User: My target is a cupin type-2 domain-containing protein from Marinilactibacillus, or possibly one domain of it: MIEQILLKEDQPYPNSMLPVLFYPGAFREILETDEPAQNGIDLFEEHGYANAWVDGIFPYHHFHSNTHEVLACISGEASVQLGGSNGKIIKFTTGDVVLLPAGTAHKRVKASKDFKIIGAYPDGKNYNTYRSEDVTSDEQYQRLKQEIKNVPVPTLDPVQSKGGAVKKYWY

My starting design is a 74-residue minibinder: VSDEDDHLIREANEAFNYLANGGYPGRRPTPEEAAAAREEFDAAIEELSRSRSKRARRAARRYQRRMRRFLASQ

The two are predicted to dock like this:
């Protein structure tokens, strides 16, 4: 069951008018393979999500204003805070996938030692990174909100066939 | 693929995205900062290219091509 998480802006964190899409256990079949990291990267690339890496989540609030981001947990677990200091904490465990719309602040609160995720981006976008100290004026903040609004919505879901949940909830 | 290889891939990705975006928001890199990021990228790619892991070597080739295309677009 796809879960939608809508996060209000919490300046300096703009977040998005689009909901975060959470896919509990969506990578179960990938994890049963002998190369889950590579097979997960390949799945994302087949769906148009590239520029992938395997690591953890940074332990500070950050967001990307120029691209959406998909994350898949392939080992361990973490508590992840979405939307800034007043945002929502989710449990992100092995097999889960989360699609973060551009602007969505996220931070790893704590994680198991073996916590490992794949990150990837629509069209392999070269993502930028903002922290709170990088947002220094109301004018910049309003420009960031507009930039985020203008990030194209992907035509393909990162996990589901064709447009999937993206078409259903982001259009 | 080792944890070290995955870490190097992440470092190369971070260095590349830093260069491709013209540094951090509101602050363009100095020539020294750009050279340091490029050196970090090159060192990570060189090590990944020698990895026993096919995934790591493939990633290295992919990043090398992306860097070439980026530089050509300047």
């Amino acid at each position: 069951m796809i879960e939608q998480i809508l996060l209000k802006e919490d300046q300096p964190y703009p977040n998005s008018m689009l909901p975060v899409l959470f896919y509990p256990g969506a990578f179960r079949e990938i994890l049963e393979t002998d190369e889950p990291a590579q097979n997960g990267i390949d799945l994302f690339e087949e769906h148009g999500y590239a520029n992938a890496w395997v690591d953890g989540i940074f332990p500070y609030h950050h967001f990307h204003s120029n691209t959406h981001e998909v994350l898949a947990c392939i080992s361990g677990e973490a508590s992840v805070q979405l939307g800034g200091s007043n945002g929502k904490i989710i449990k992100f465990t092995t097999g889960d996938v989360v699609l973060l719309p551009a602007g969505t602040a996220h931070k790893r609160v704590k994680a198991s030692k073996d916590f490992k995720i794949i990150g990837a981006y629509p069209d392999g976008k070269n993502y930028n990174t903002y922290r709170s100290e990088d947002v220094t004026s109301d004018e910049q903040y309003q420009r960031l909100k507009q930039e985020i609004k203008n990030v194209p919505v992907p035509t393909l879901d990162p996990v589901q066939s064709k447009g999937g949940a993206v078409k259903k909830y982001w259009y | 693929v080792s944890d070290e290889d995955d870490h190097l891939i992440r470092e190369a990705n971070e260095a590349f995205n830093y260069l491709a975006n013209g540094g951090y928001p509101g602050r363009r890199p100095t020539p020294e900062e750009a050279a340091a990021a490029r050196e970090e990228f090159d060192a990570a790619i060189e090590e990944l290219s020698r990895s026993r892991s096919k995934r790591a070597r493939r990633a290295a080739r992919r990043y090398q091509r992306r860097m070439r295309r980026f530089l050509a677009s300047q």

Where does it sit?

Expert: The binder's first helix lies across the target's W53, V54 and D55 strand and reaches the loop carrying N126 and Y127. Its third helix meets the target's N51 and a helix bearing Q38. All structures and binding outcomes here are computed, and none has been checked by experiment.

User: Suppose I introduce N17→T in the binder's first helix. What happens to binding?

Expert: Predicted binding drops sharply. N17 rests against the target's N126 and Y127, whereas the mutant cannot be placed reliably on the target. Threonine is shorter and branches near the backbone, which may fit this spot poorly. The starting design remains the baseline.

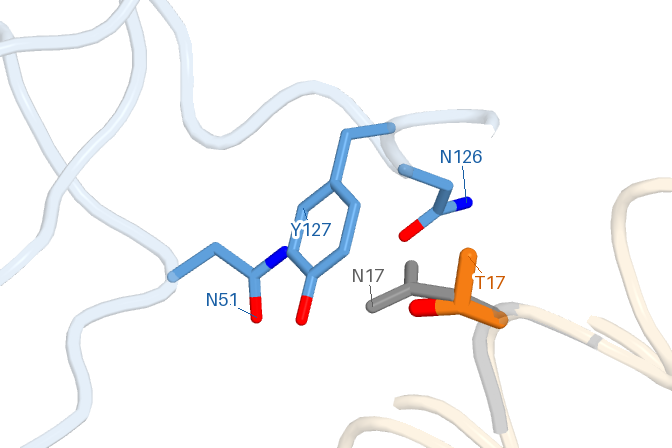
N17→T, overlaid on the earlier pose, with the old side chain gray, the new one orange and target N51, N126 and Y127 blue. Dashes in these pictures mark polar contacts in a single prediction; the description keeps to bonds found in a majority of the models.

User: Is binding diminished in the R55→Q mutant?

Expert: Yes, it is predicted to be diminished. The binder's R55, in the third helix, leans on the target's Q38. Glutamine has less reach and no charge, but the mutant's pose is too uncertain to show what is lost. R55 stays.

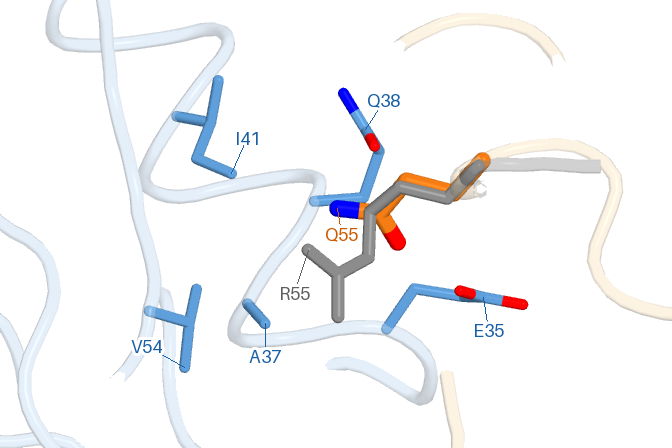
R55→Q, overlaid on the earlier pose, near target E35, A37, Q38, I41 and V54.

User: Is R58→K likely to make the binder stickier?

Expert: No, predicted binding is about the same. R58, also in the third helix, only grazes the target's Q38, and lysine makes no lasting contact. Swapping positive residues at the fringe seems to matter little, and the baseline stands.

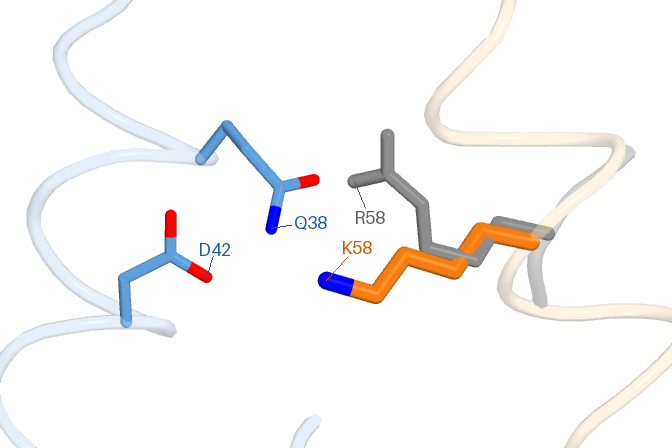
R58→K near target Q38 and D42.

User: What happens to binding with D6→Y?

Expert: Predicted binding increases. In the first helix, D6 touches the target's V54, while tyrosine covers A37 as well. An aromatic ring plausibly suits these nonpolar side chains better than a carboxylate does. This mutant becomes the baseline.

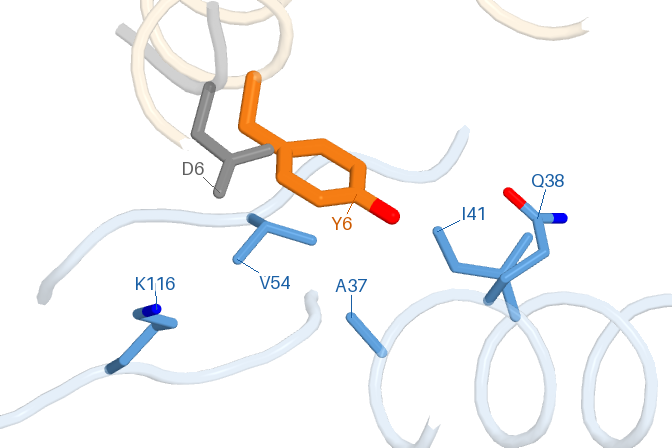
D6→Y with target A37, Q38, I41, V54 and K116.

User: Does N17→A diminish binding?

Expert: Yes, in the prediction. In this baseline, N17 packs against the target's N126 and Y127 and hydrogen-bonds to the Y127 backbone. Alanine keeps only the packing against Y127. It favors helices, but apparently cannot replace the amide's grip on the loop, so N17 stays.

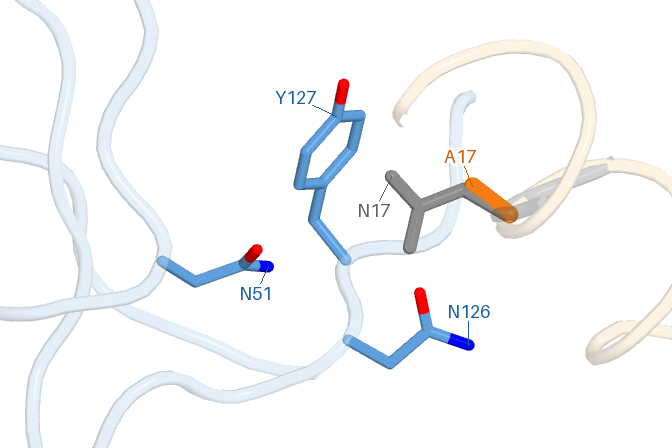
N17→A with target N51, N126 and Y127.

User: Is P25→G likely to make it stickier?

Expert: Yes, it is predicted to be stickier. P25, in the loop after the first helix, rests on the target's Y130 and D134. Glycine trades that for a backbone-to-backbone hydrogen bond with T129, perhaps because it is flexible and has the backbone NH that proline lacks.

Elsewhere, the binder's Y24 gains a hydrogen bond to target Y60, and its R10 and N21 gain contact with target Y127. G25 joins Y6 in the baseline.

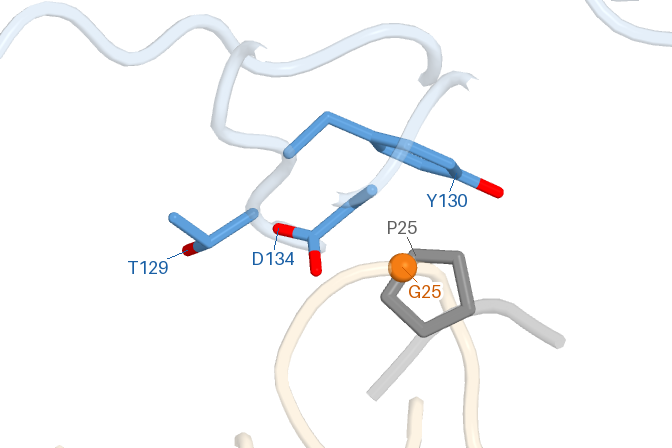
P25→G with target T129, Y130 and D134.

User: Suppose I introduce N17→S. How does binding respond?

Expert: Predicted binding falls steeply. Serine retains the packing and backbone hydrogen bond with the target's Y127 but misses N126, and the binder's R10 loses its hydrogen bond to Y127. Being polar is apparently not enough, and the baseline keeps N17.

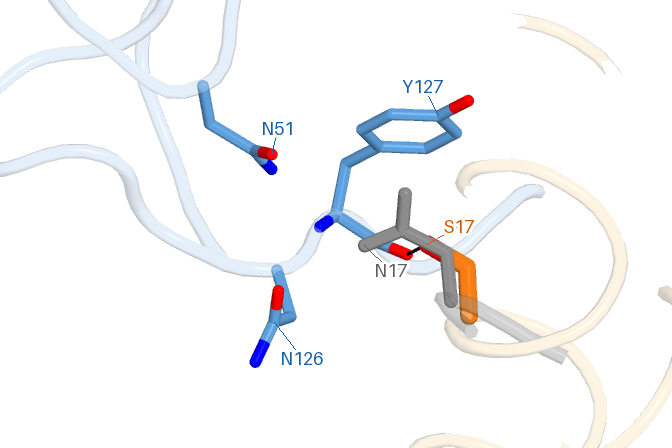
N17→S with target N51, N126 and Y127.

User: Is binding diminished with R10→Q?

Expert: Yes, greatly, according to the prediction. From the first helix, R10 forms a salt bridge with the target's D55, packs against D55 and W53, and hydrogen-bonds to Y127. Glutamine contacts only D55, with a hydrogen bond replacing the salt bridge.

The binder's E14 also loses its bond to target Y127 and sits near the like-charged D55. New links from binder N21 to target N66 and binder R62 to target E45 do not compensate. R10 stays.

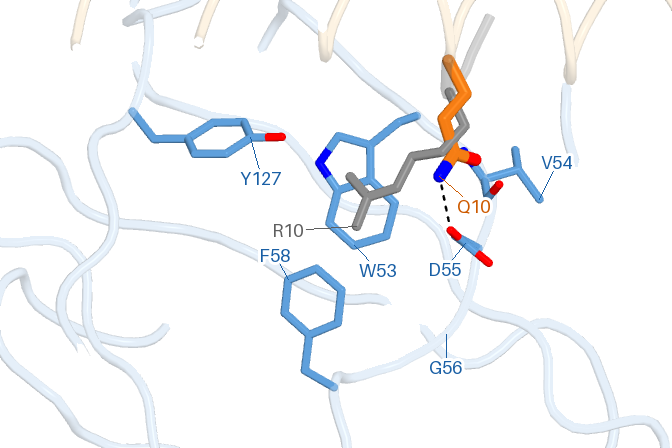
R10→Q with target W53, V54, D55, G56, F58 and Y127.

User: Is D3→Q/R10→K likely to make the binder stickier?

Expert: No, it is predicted to be far less sticky. Near the start of the first helix, Q3 gives up D3's salt bridge to the target's K116. K10 keeps the bridge to target D55 but loses W53 and Y127, and the binder's E14 again loses Y127 and lies near D55. Lysine may lack arginine's broad, flat tip, though either mutation could be responsible. Neither is kept.

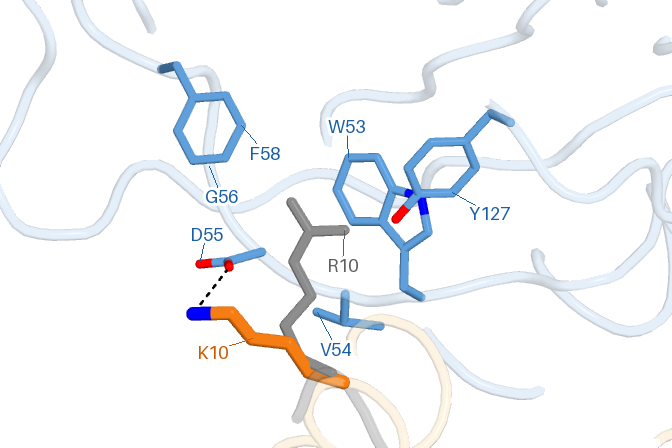
R10→K with target W53, V54, D55, G56, F58 and Y127.

User: What does R55→V do to binding?

Expert: Predicted binding decreases. In this baseline, the binder's R55 both touches the target's Q38 and forms a salt bridge with D42. Valine keeps only Q38, probably being too short and nonpolar to engage the acid. The baseline is unchanged.

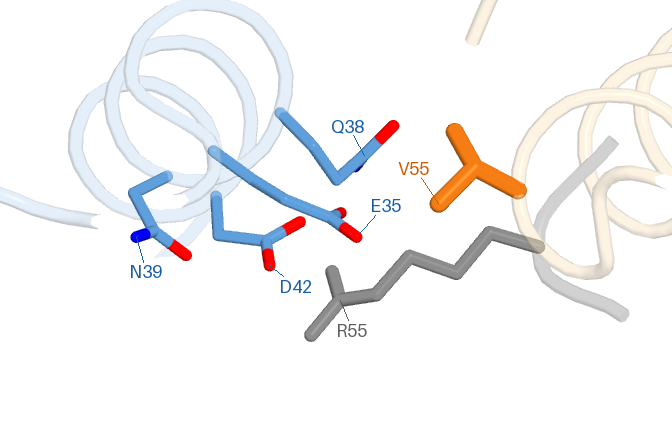
R55→V with target E35, Q38, N39 and D42.

User: Is binding diminished in the N17→Y mutant?

Expert: Yes, the predicted loss is large. Tyrosine hydrogen-bonds to the target's N51 and still packs against Y127, but loses N126 and the Y127 backbone bond. The binder's R10 lets go of target W53 and Y127, and its N13 loses a bond to N51. The ring seems to disturb its neighbors, so N17 stays.

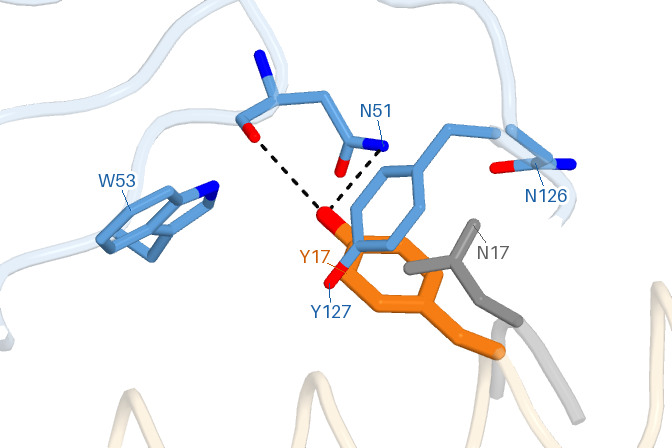
N17→Y with target N51, W53, N126 and Y127.

User: Would R55→W make the binder stickier?

Expert: Yes, the prediction is for tighter binding. Tryptophan spreads over the target's Q38, I41 and D42, and a hydrogen bond to D42 replaces the salt bridge. A broad ring with an NH donor appears to suit this partly nonpolar, partly acidic helix face.

The binder's N13 gains contacts with target N51 and W53. Its E14 and R66 lose bonds to target Y127 and N51, respectively, and E14 nears target D55, so that repulsion need not be decisive. W55 enters the baseline.

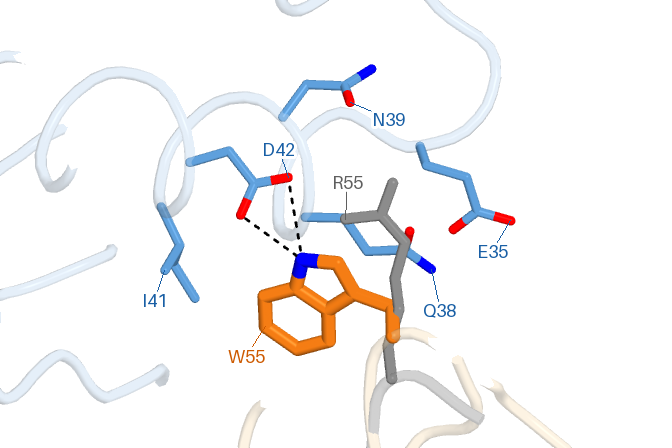
R55→W with target E35, Q38, N39, I41 and D42.

User: Suppose I introduce V1→Y/N17→M. What happens?

Expert: Predicted binding decreases greatly. At the binder's tip, Y1 keeps V1's packing against the target's Q38 and adds a hydrogen bond. M17 still touches target N126 and Y127 but loses asparagine's hydrogen bonds to N51 and the Y127 backbone. The binder's Y6, R10 and N13 lose bonds too. Earlier mutants make M17 the likelier cause, but the pair cannot be separated, and both are dropped.

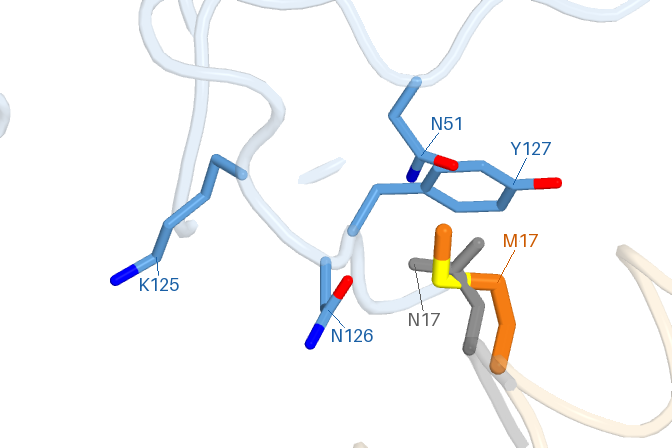
N17→M with target N51, K125, N126 and Y127.

User: Does R10→M diminish binding?

Expert: Yes, it is predicted to be much weaker. Methionine touches the target's D55 but loses the salt bridge, the W53 packing and the Y127 bond. Length without arginine's charged tip seems insufficient, so R10 remains.

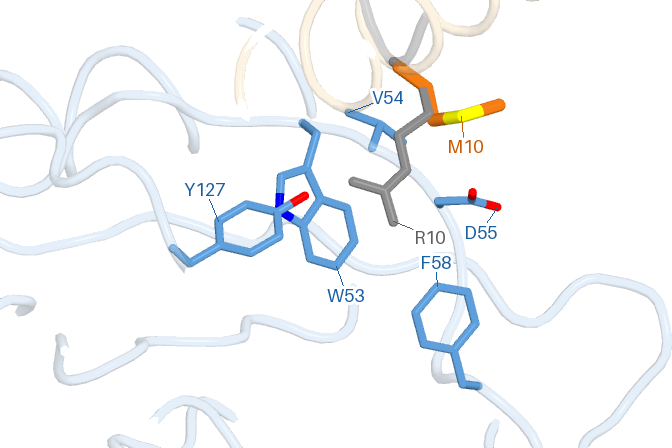
R10→M with target W53, V54, D55, F58 and Y127.

User: Is D3→E/G25→S likely to make it stickier?

Expert: No, far less sticky in the prediction. E3 preserves the salt bridge to the target's K116, while S25 loses the backbone bond to T129 and merely brushes D134. The binder's Y6, R10 and N13 also shed contacts. The loop may need glycine's freedom, although E3 cannot be cleared of blame. The baseline stands.

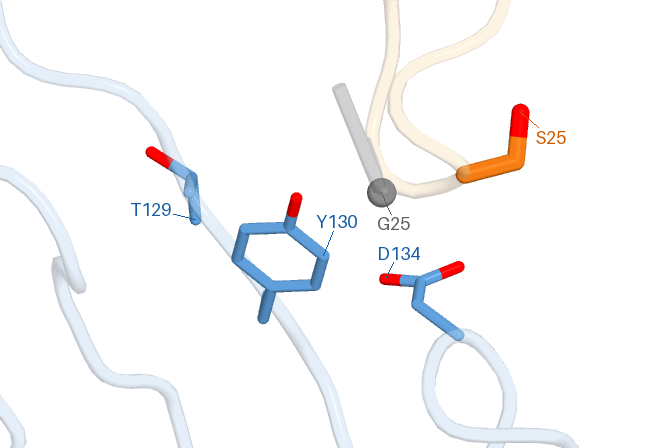
G25→S with target T129, Y130 and D134.

User: What happens to binding with W55→H?

Expert: Predicted binding drops markedly. Histidine keeps the target's Q38 but loses I41 and D42, suggesting that its ring is too small to span the patch. The binder's E14 and R66 regain hydrogen bonds, while its V1 and N13 lose contacts. W55 stays.

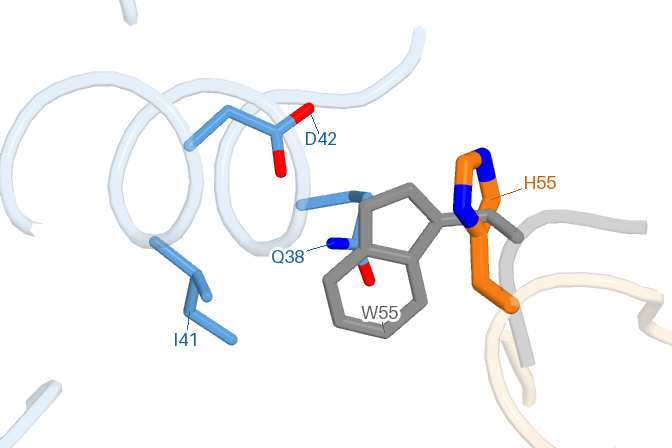
W55→H with target Q38, I41 and D42.

User: Is binding diminished with V1→I/G23→A?

Expert: Yes, severely, as modelled. I1 only skims the target's E35 and Q38, where V1 rests against Q38. In the binder's loop, A23 grazes target T129 just as G23 does. These small shifts hardly explain the drop, though the binder's R10, N13 and N17 also lose contacts with target Y127, W53 and N51, respectively. Neither mutation is kept.

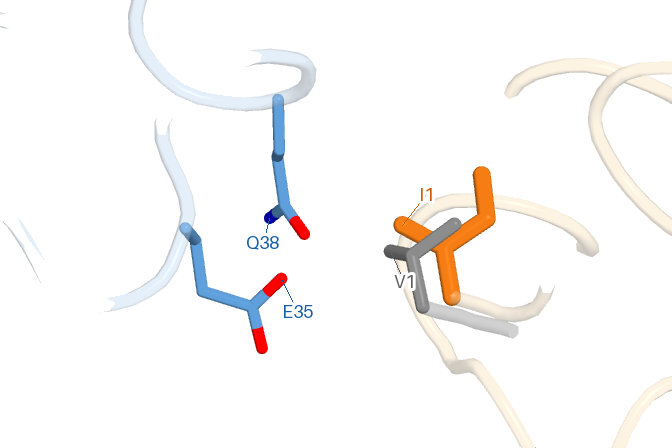
V1→I with target E35 and Q38.

User: Is N13→V/F16→M likely to make the binder stickier?

Expert: Yes, predicted binding improves. Both sit in the first helix. V13 keeps its packing against the target's Y127 but gives up N13's contact with W53 and its hydrogen bonds to N51 and Y127. M16 rests on target N126, as F16 does.

The binder's N17 gains a hydrogen bond to target Y127, while its R10 loses one there and its Y63 loses one to target N51. The contacts do not readily explain the gain, and neither mutation can be credited alone. Both join the baseline.

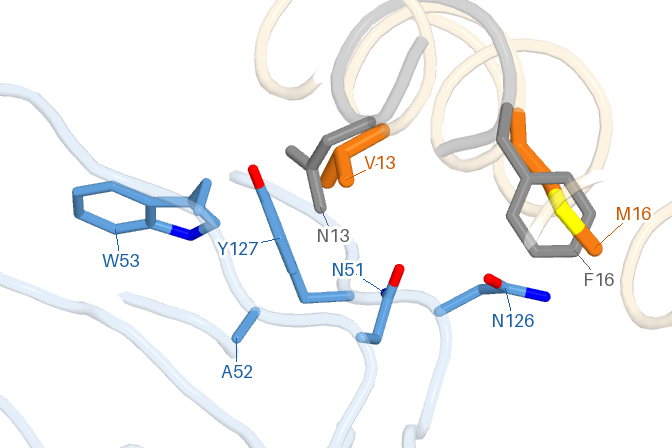
N13→V/F16→M with target N51, A52, W53, N126 and Y127.

User: Which design is best overall?

Expert: The one carrying D6→Y/N13→V/F16→M/P25→G/R55→W, which has a confidently modelled interface and is predicted to bind far better than the start.

Its sequence is: VSDEDYHLIREAVEAMNYLANGGYGGRRPTPEEAAAAREEFDAAIEELSRSRSKWARRAARRYQRRMRRFLASQ

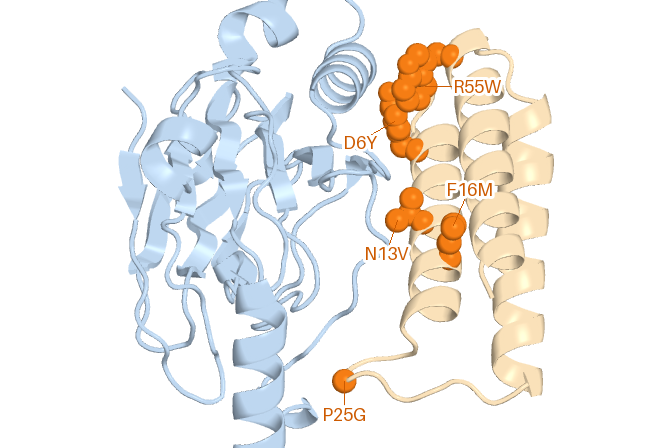
The final complex, with the target pale blue, the binder pale orange and the side chains that differ from the start as orange spheres.

User: What does this target want from a binder?

Expert: The predictions favor arginine at binder position 10, pairing with target D55 and packing against W53, and asparagine at 17, fitting against target N126 and Y127 with a backbone hydrogen bond. Every mutant that replaces either is predicted to bind less well.

They also favor large aromatics on the binder: tyrosine at 6 over target A37 and V54, and tryptophan at 55 across target Q38, I41 and D42. Glycine at binder position 25 appears to let the loop pair with the backbone of target T129. V13 and M16 are favored as a pair, and the binder's D3, N21, Y24 and R62 add polar links to target K116, N66, Y60 and E45, respectively.

The predictions argue against smaller side chains at binder position 55 and against trading away G25, R10 or N17, even for a residue of similar charge or polarity.